The target was a bacterial rubrerythrin diiron-binding domain-containing protein, or possibly one domain of it. The site was mostly helical, with acidic stretches, a hydrophobic patch and a basic segment near the C-terminus. The binder was a 65-residue minibinder with three helices at the interface.

Target sequence: MYVSELLERCRVLAERSARLYRQLASRFAHDFDRRELCHELAFLEETHANVLREEAEAFRQRDEAGDFLPELGQRVEALEKQLAELEARAADLQSPDDAFATLLALQQTNLEELYDELVLQGDPTFRVVVERLEGVIAEYPRAQAVRSRLSRRKA

Starting binder: SSSRRYNEDNMDEAIDFVEEQFKALGVEPSEDLLEMMTFIVVNRNASEELVPMLIRIFVKKKGLL

All structures and binding changes here were computational predictions, and none was observed experimentally. Each mutant was made from, and compared with, the best design so far, called the template. Edited residues belong to the binder, and the residues they touch belong to the target.

## E35Q+E49D+F58K+K62R

In the binder's second helix, Glu35 lay against Val146, Arg147 and Leu150, forming a salt bridge with the arginine. Loop residue Glu49 touched Thr47, near the like-charged Glu54. In the third helix, Phe58 packed against Phe126, Val130 and Leu133, and Lys62 hydrogen-bonded to the Val130 backbone.

Predicted binding was severely impaired, and the template stayed. The mutant could not be placed reliably on the target. Putting lysine into a hydrophobic patch was a plausible cause, but no edit was tested alone.

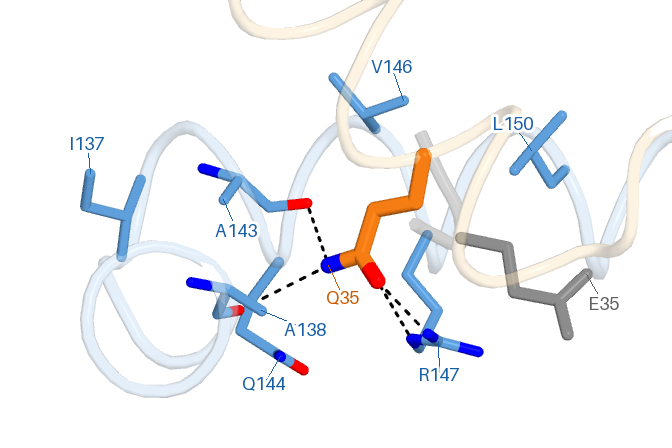
E35Q near the target's Val146, Arg147 and Leu150, with the old side chain gray, the new one orange and target residues blue. Here and below, any dashes link polar atoms that lie close in one sampled model; some don't hold up in repeat predictions, and the text doesn't count them.

## K61Y

Lys61, in the third helix, paired with Glu117 and rested on Leu120 and Val130. Against the template, the computed outcome was negative for binding, and the edit was dropped. Tyrosine kept both hydrophobic contacts and reached Glu131, but could not form the salt bridge. The positive charge probably mattered more than the added surface.

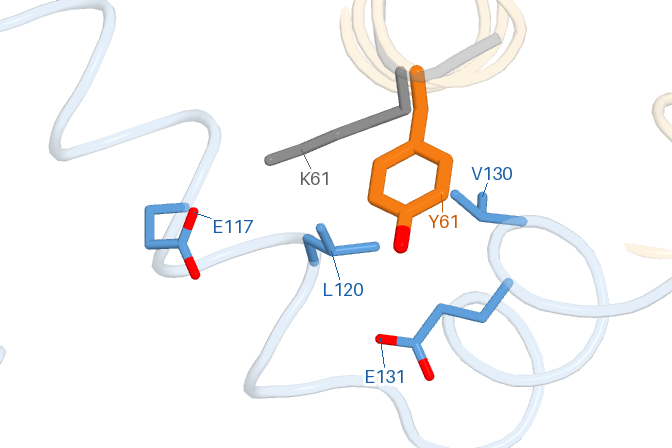
K61Y with the target's Glu117, Leu120, Val130 and Glu131.

## R44F+L54M+I57S+K61R

Arg44, in the second helix, bridged Glu55 and Asp123. In the third, Leu54 touched Phe126, Ile57 sat among Asp116, Val119, Leu120 and Phe126, and Lys61 paired with Glu117.

This mutant was predicted to be a far poorer binder than the template and was discarded. No dependable binding mode emerged. Removing both a charge between two acids and a well-packed hydrophobic side chain may have been too much, though the effects could not be separated.

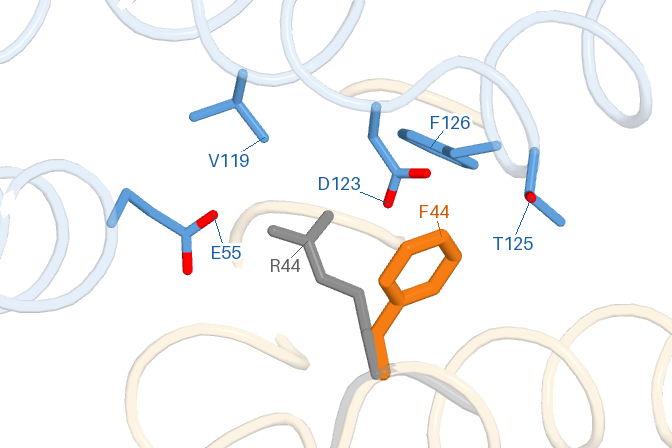
R44F, laid onto the template's pose, near the target's Glu55 and Asp123.

## E35T

Glu35 contacted Val146, Arg147 and Leu150, with a salt bridge to Arg147. With threonine installed, the design was predicted to be a superior binder, and it became the template.

Thr35 gave up the salt bridge and Leu150, kept touching Val146 and Arg147, and reached Ile137. The binder's Phe58 gained Val129, while its first helix lost some packing. A compact, partly nonpolar side chain seemed to suit these largely hydrophobic surroundings better than a long acid.

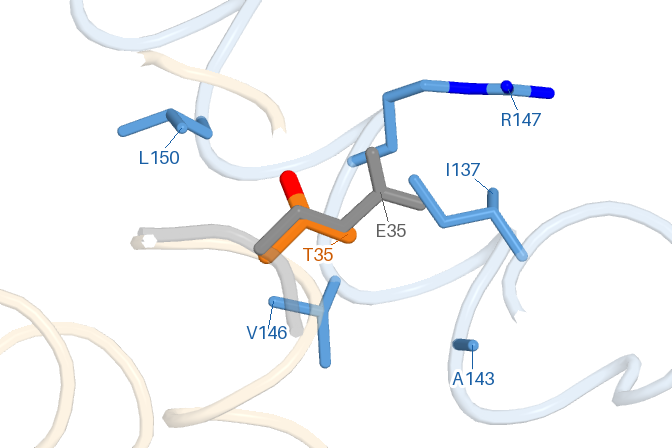
E35T among the target's Ile137, Val146, Arg147 and Leu150.

## F39K

Phe39, in the second helix, nestled against Thr125, Tyr140, Arg142 and Ala143. The edit made predicted binding weaker and was not kept. Lysine found no stable partner and the binder shifted, its Glu8 and Met11 losing contacts with the basic segment. The ring probably served as an anchor, which a flexible positive side chain beside Arg142 could not replace.

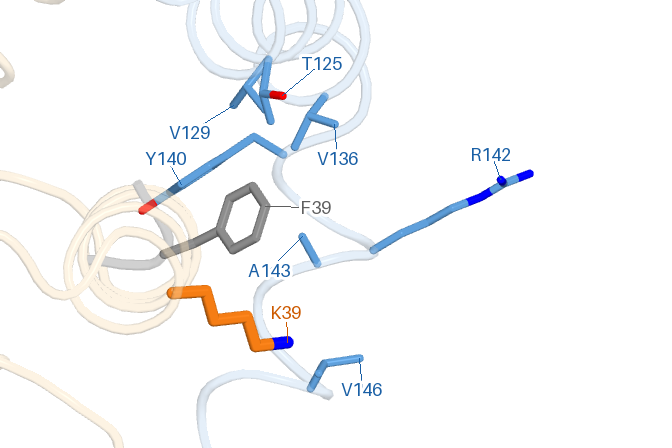
F39K near the target's Thr125, Tyr140, Arg142 and Ala143.

## R56N

Arg56, in the third helix, formed salt bridges with Glu112 and Asp116. Modelled binding was essentially unaffected by the edit, so the template stayed. Asparagine made no lasting contact, while the binder's Met53 picked up Tyr115 and Val119. The salt bridges appeared dispensable here, perhaps offset by that packing.

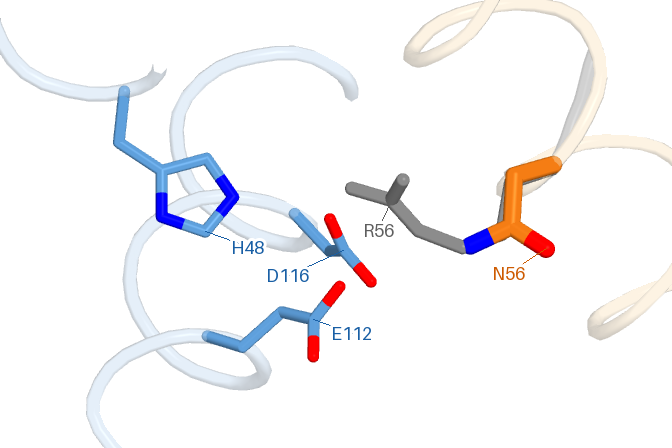
R56N near the target's Glu112 and Asp116.

## M11E

Met11, in the first helix, leaned on Val146 and Arg149. Predicted binding was about unchanged, and the edit was set aside. Glutamate touched only Arg149, without forming a salt bridge, which suggested that methionine's contact with Val146 contributed little.

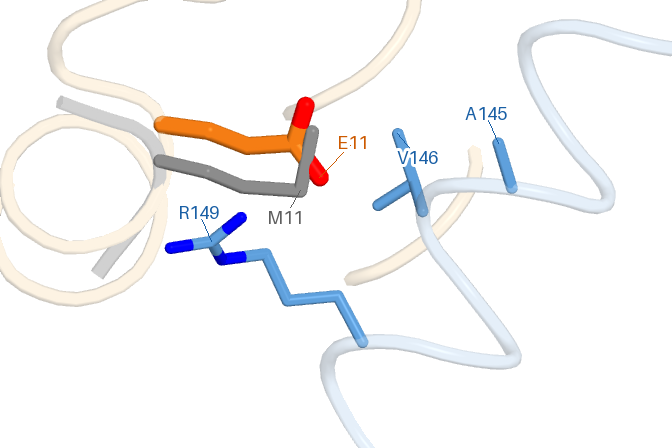
M11E beside the target's Val146 and Arg149.

## I57L

Ile57 packed against Asp116, Val119, Leu120 and Phe126. Computed against the template, the result was negative for binding, and isoleucine stayed. Leucine touched the same residues, so its contacts did not explain the loss. Small rearrangements elsewhere, including the binder's Phe39 leaving Thr125, hinted that side-chain shape affected how the helices were seated.

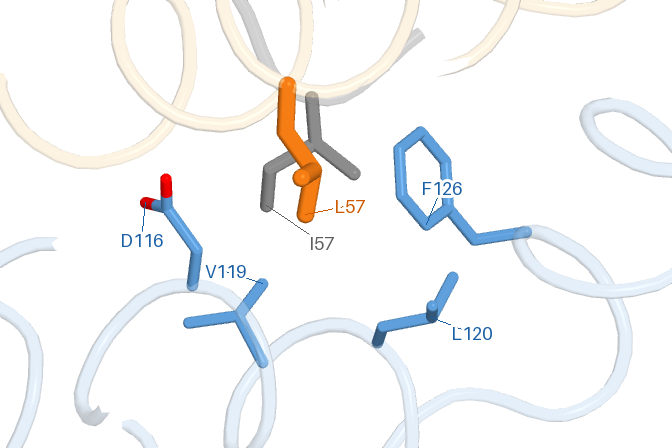
I57L among the target's Asp116, Val119, Leu120 and Phe126.

## E49Q

Glu49, in the loop before the third helix, touched Thr47. The mutant was predicted to bind on par with the template and was not adopted. Glutamine kept that contact, so the negative charge seemed to be neither help nor burden.

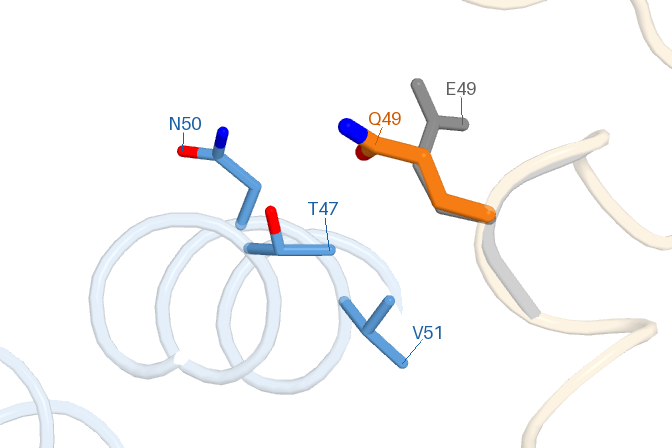
E49Q near the target's Thr47, Asn50 and Val51.

## T35Y+I40M+N43E+K62W

In the second helix, Thr35 touched Ile137, Val146 and Arg147, Ile40 touched Thr125, Phe126 and Val129, and Asn43 hydrogen-bonded to Arg142. Lys62 bonded to the Val130 backbone.

With these edits installed, the design was predicted to be a much inferior binder, and none was kept. Tyr35 had no steady partner, Met40 lost Thr125, Glu43 only grazed Thr125, and Trp62 touched Val130 without the hydrogen bond. The binder's Asp12 also lost its salt bridges to Arg149 and Arg153. Tyrosine may have been too large for position 35, but the blame could not be assigned to one edit.

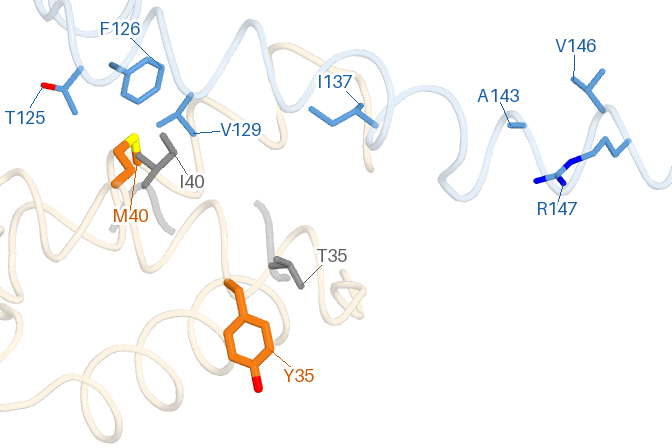
T35Y and I40M with the target's Thr125, Phe126, Val129, Ile137, Val146 and Arg147.

## M11W

Met11 again started against Val146 and Arg149. The edit made no real difference to predicted binding, and methionine stayed. Tryptophan kept Arg149 and traded Val146 for Ala145. Since both an acid and a large aromatic were tolerated, this position was probably peripheral.

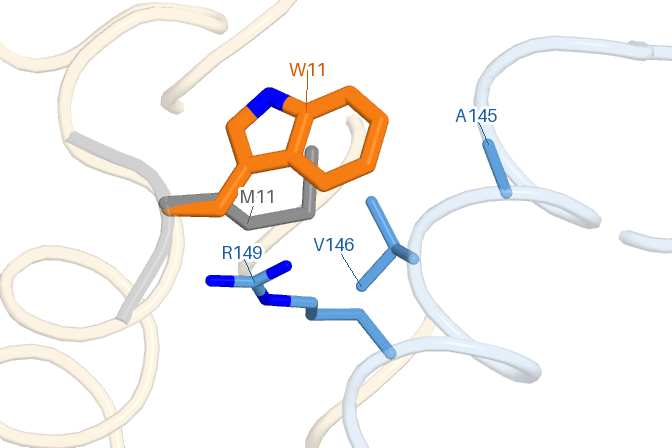
M11W beside the target's Ala145, Val146 and Arg149.

## E8Y

Glu8, in the N-terminal loop, formed a salt bridge with Arg142. Computed binding was largely unaffected, and the template was retained. Tyrosine lay against the same arginine, and that packing may have made up for the lost charge pair.

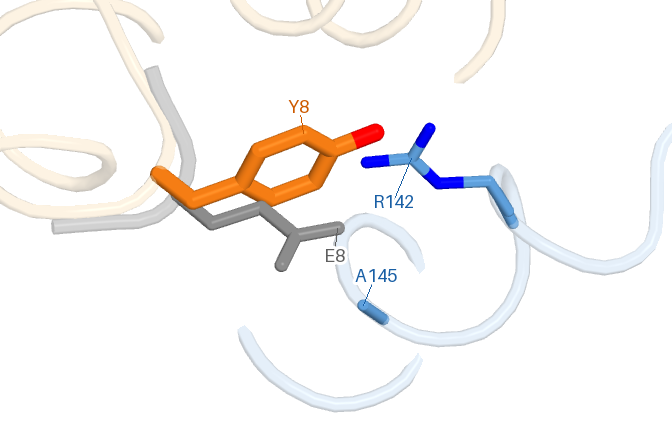
E8Y near the target's Arg142 and Ala145.

## K61R

Lys61 paired with Glu117 and touched Leu120 and Val130. Binding-wise, the mutant was predicted to be about unchanged, so lysine stayed. Arginine kept the salt bridge and Val130 but let go of Leu120. Taken with K61Y, this suggested that the position needed a positive charge more than any particular packing.

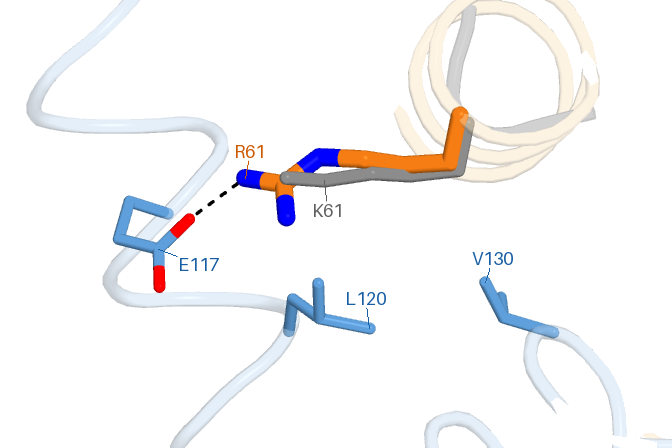
K61R with the target's Glu117, Leu120 and Val130.

## D16N

Asp16, in the first helix, formed a salt bridge with Arg153. The computed outcome was flat for binding, and the edit was not carried forward. Asparagine hydrogen-bonded to the same arginine, so a neutral polar partner apparently sufficed.

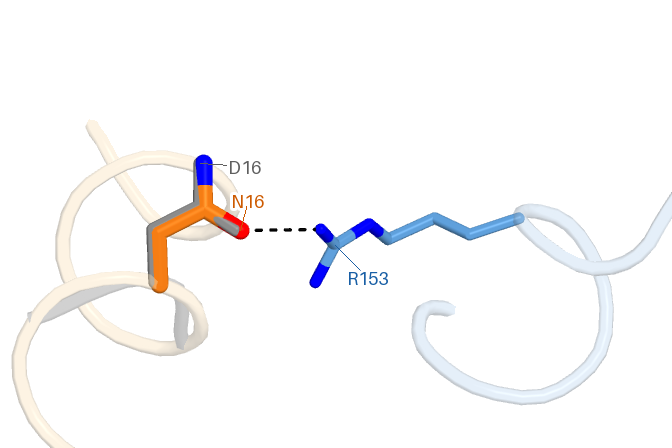
D16N beside the target's Arg153.

## M36G

Met36, in the second helix, packed against Val129, Leu133 and Ile137. The mutant was predicted to be a better binder than the template and replaced it.

Glycine only brushed Val129 and Leu133, but the binder's Phe39 gained Val129 and its Lys60 gained a salt bridge to Glu112. The binder's Asp32 also came near the like-charged Glu134. Although glycine usually destabilizes helices, removing the methionine may have let this helix settle more closely on the target.

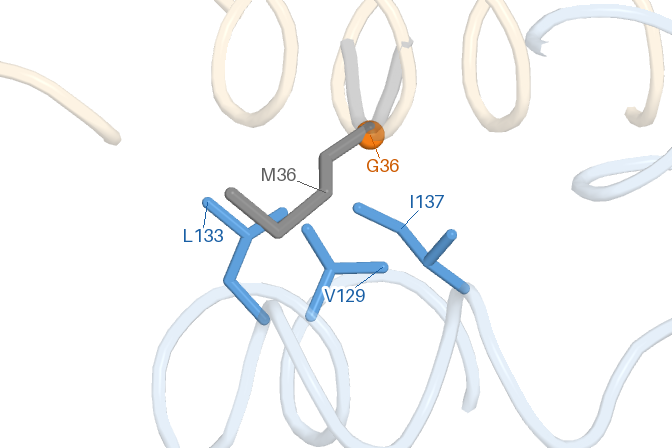
M36G facing the target's Val129, Leu133 and Ile137.

## R56G

Arg56 still bridged Glu112 and Asp116. With glycine installed, the design was expected to be an inferior binder, and the template stayed. Gly56 held no contact, and the binder's Phe39 and Phe58 lost Val129 and Phe126, respectively.

Asparagine had given up the same salt bridges without a predicted penalty, so their loss alone was an unlikely explanation. Glycine may have loosened the helix, although the two edits were made on different templates.

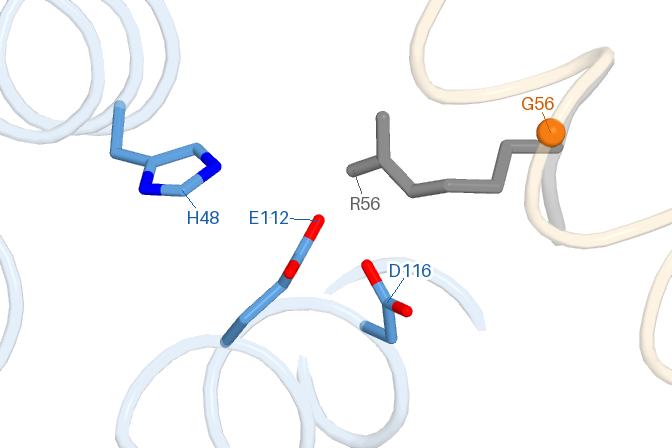
R56G near the target's Glu112 and Asp116.

## F39W

Phe39 now contacted Thr125, Val129, Val136, Tyr140, Arg142 and Ala143. The edit made modelled binding weaker and was dropped. Tryptophan touched the same residues, leaving no clear explanation in the contacts. Together with F39K, the result suggested a pocket that suited phenylalanine's size as well as its hydrophobicity.

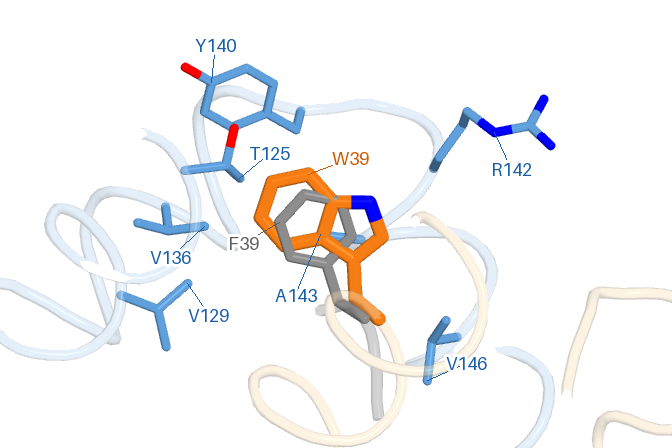
F39W among the target's Thr125, Val129, Val136, Tyr140, Arg142 and Ala143.

## I40V+N43E+R44K+L50H

Ile40 touched Thr125, Phe126 and Val129, Asn43 hydrogen-bonded to Arg142, and Arg44 bridged Glu55 and Asp123. Leu50, in the third helix, touched Val51. Predicted binding was enhanced by these edits, and the mutant became the template.

Val40 kept Phe126 and Val129, Glu43 formed a salt bridge with Arg142, and Lys44 preserved both charge pairs. His50 retained Val51 and hydrogen-bonded to Glu54 and Glu55, while the binder's Ser47 also bonded to Glu54. The added polar contacts plausibly helped, but no edit was isolated. N43E had also appeared in a much poorer mutant without pairing with Arg142, so its role seemed to depend on context.

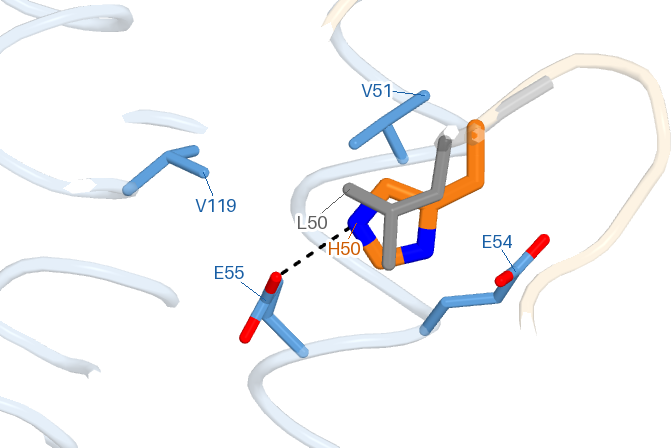
L50H with the target's Val51, Glu54 and Glu55.

## Final design

The best design overall carried E35T+M36G+I40V+N43E+R44K+L50H. It was predicted to bind far better than the starting binder, with a confidently modelled interface.

Final binder: SSSRRYNEDNMDEAIDFVEEQFKALGVEPSEDLLTGMTFVVVEKNASEEHVPMLIRIFVKKKGLL

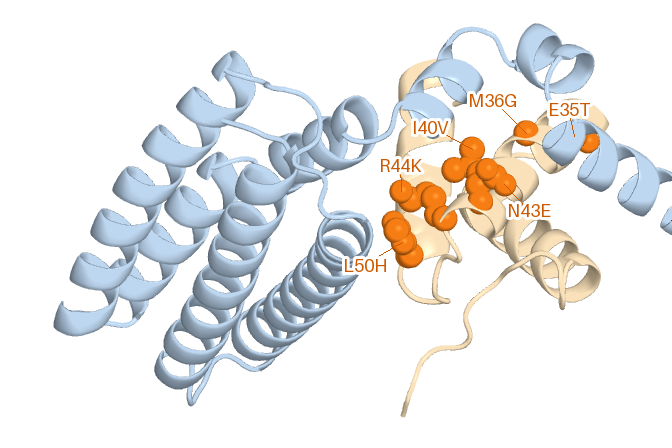
The final complex, with the target pale blue, the binder pale orange and side chains that differ from the start as orange spheres.

## What the predictions favored

The predictions favored a closely fitted hydrophobic center: the binder's Phe39 beside the target's Tyr140 and Ala143, and its Ile57 against Val119 and Phe126. The binder's Met37, Val40, Leu54 and Phe58 also surrounded the target's Phe126, though none was tested alone. Small residues were preferred at binder positions 35 and 36, with threonine and glycine each improving predicted binding.

Around this center, the favored design complemented the target's charges. Binder position 61 needed lysine or arginine opposite Glu117. With less direct evidence, the design placed a base at 44 facing Glu55 and Asp123, a hydrogen-bonding residue at 50 facing Glu54 and Glu55, and an acid at 43 facing Arg142. Binder positions 8, 11, 16 and 49 tolerated the single edits tried.

The predictions argued against lysine or tryptophan at 39, leucine at 57, tyrosine at 61 and glycine at 56. Charge at 58, bulk at 35, phenylalanine at 44 and serine at 57 were also suspect, but appeared only in combined mutants.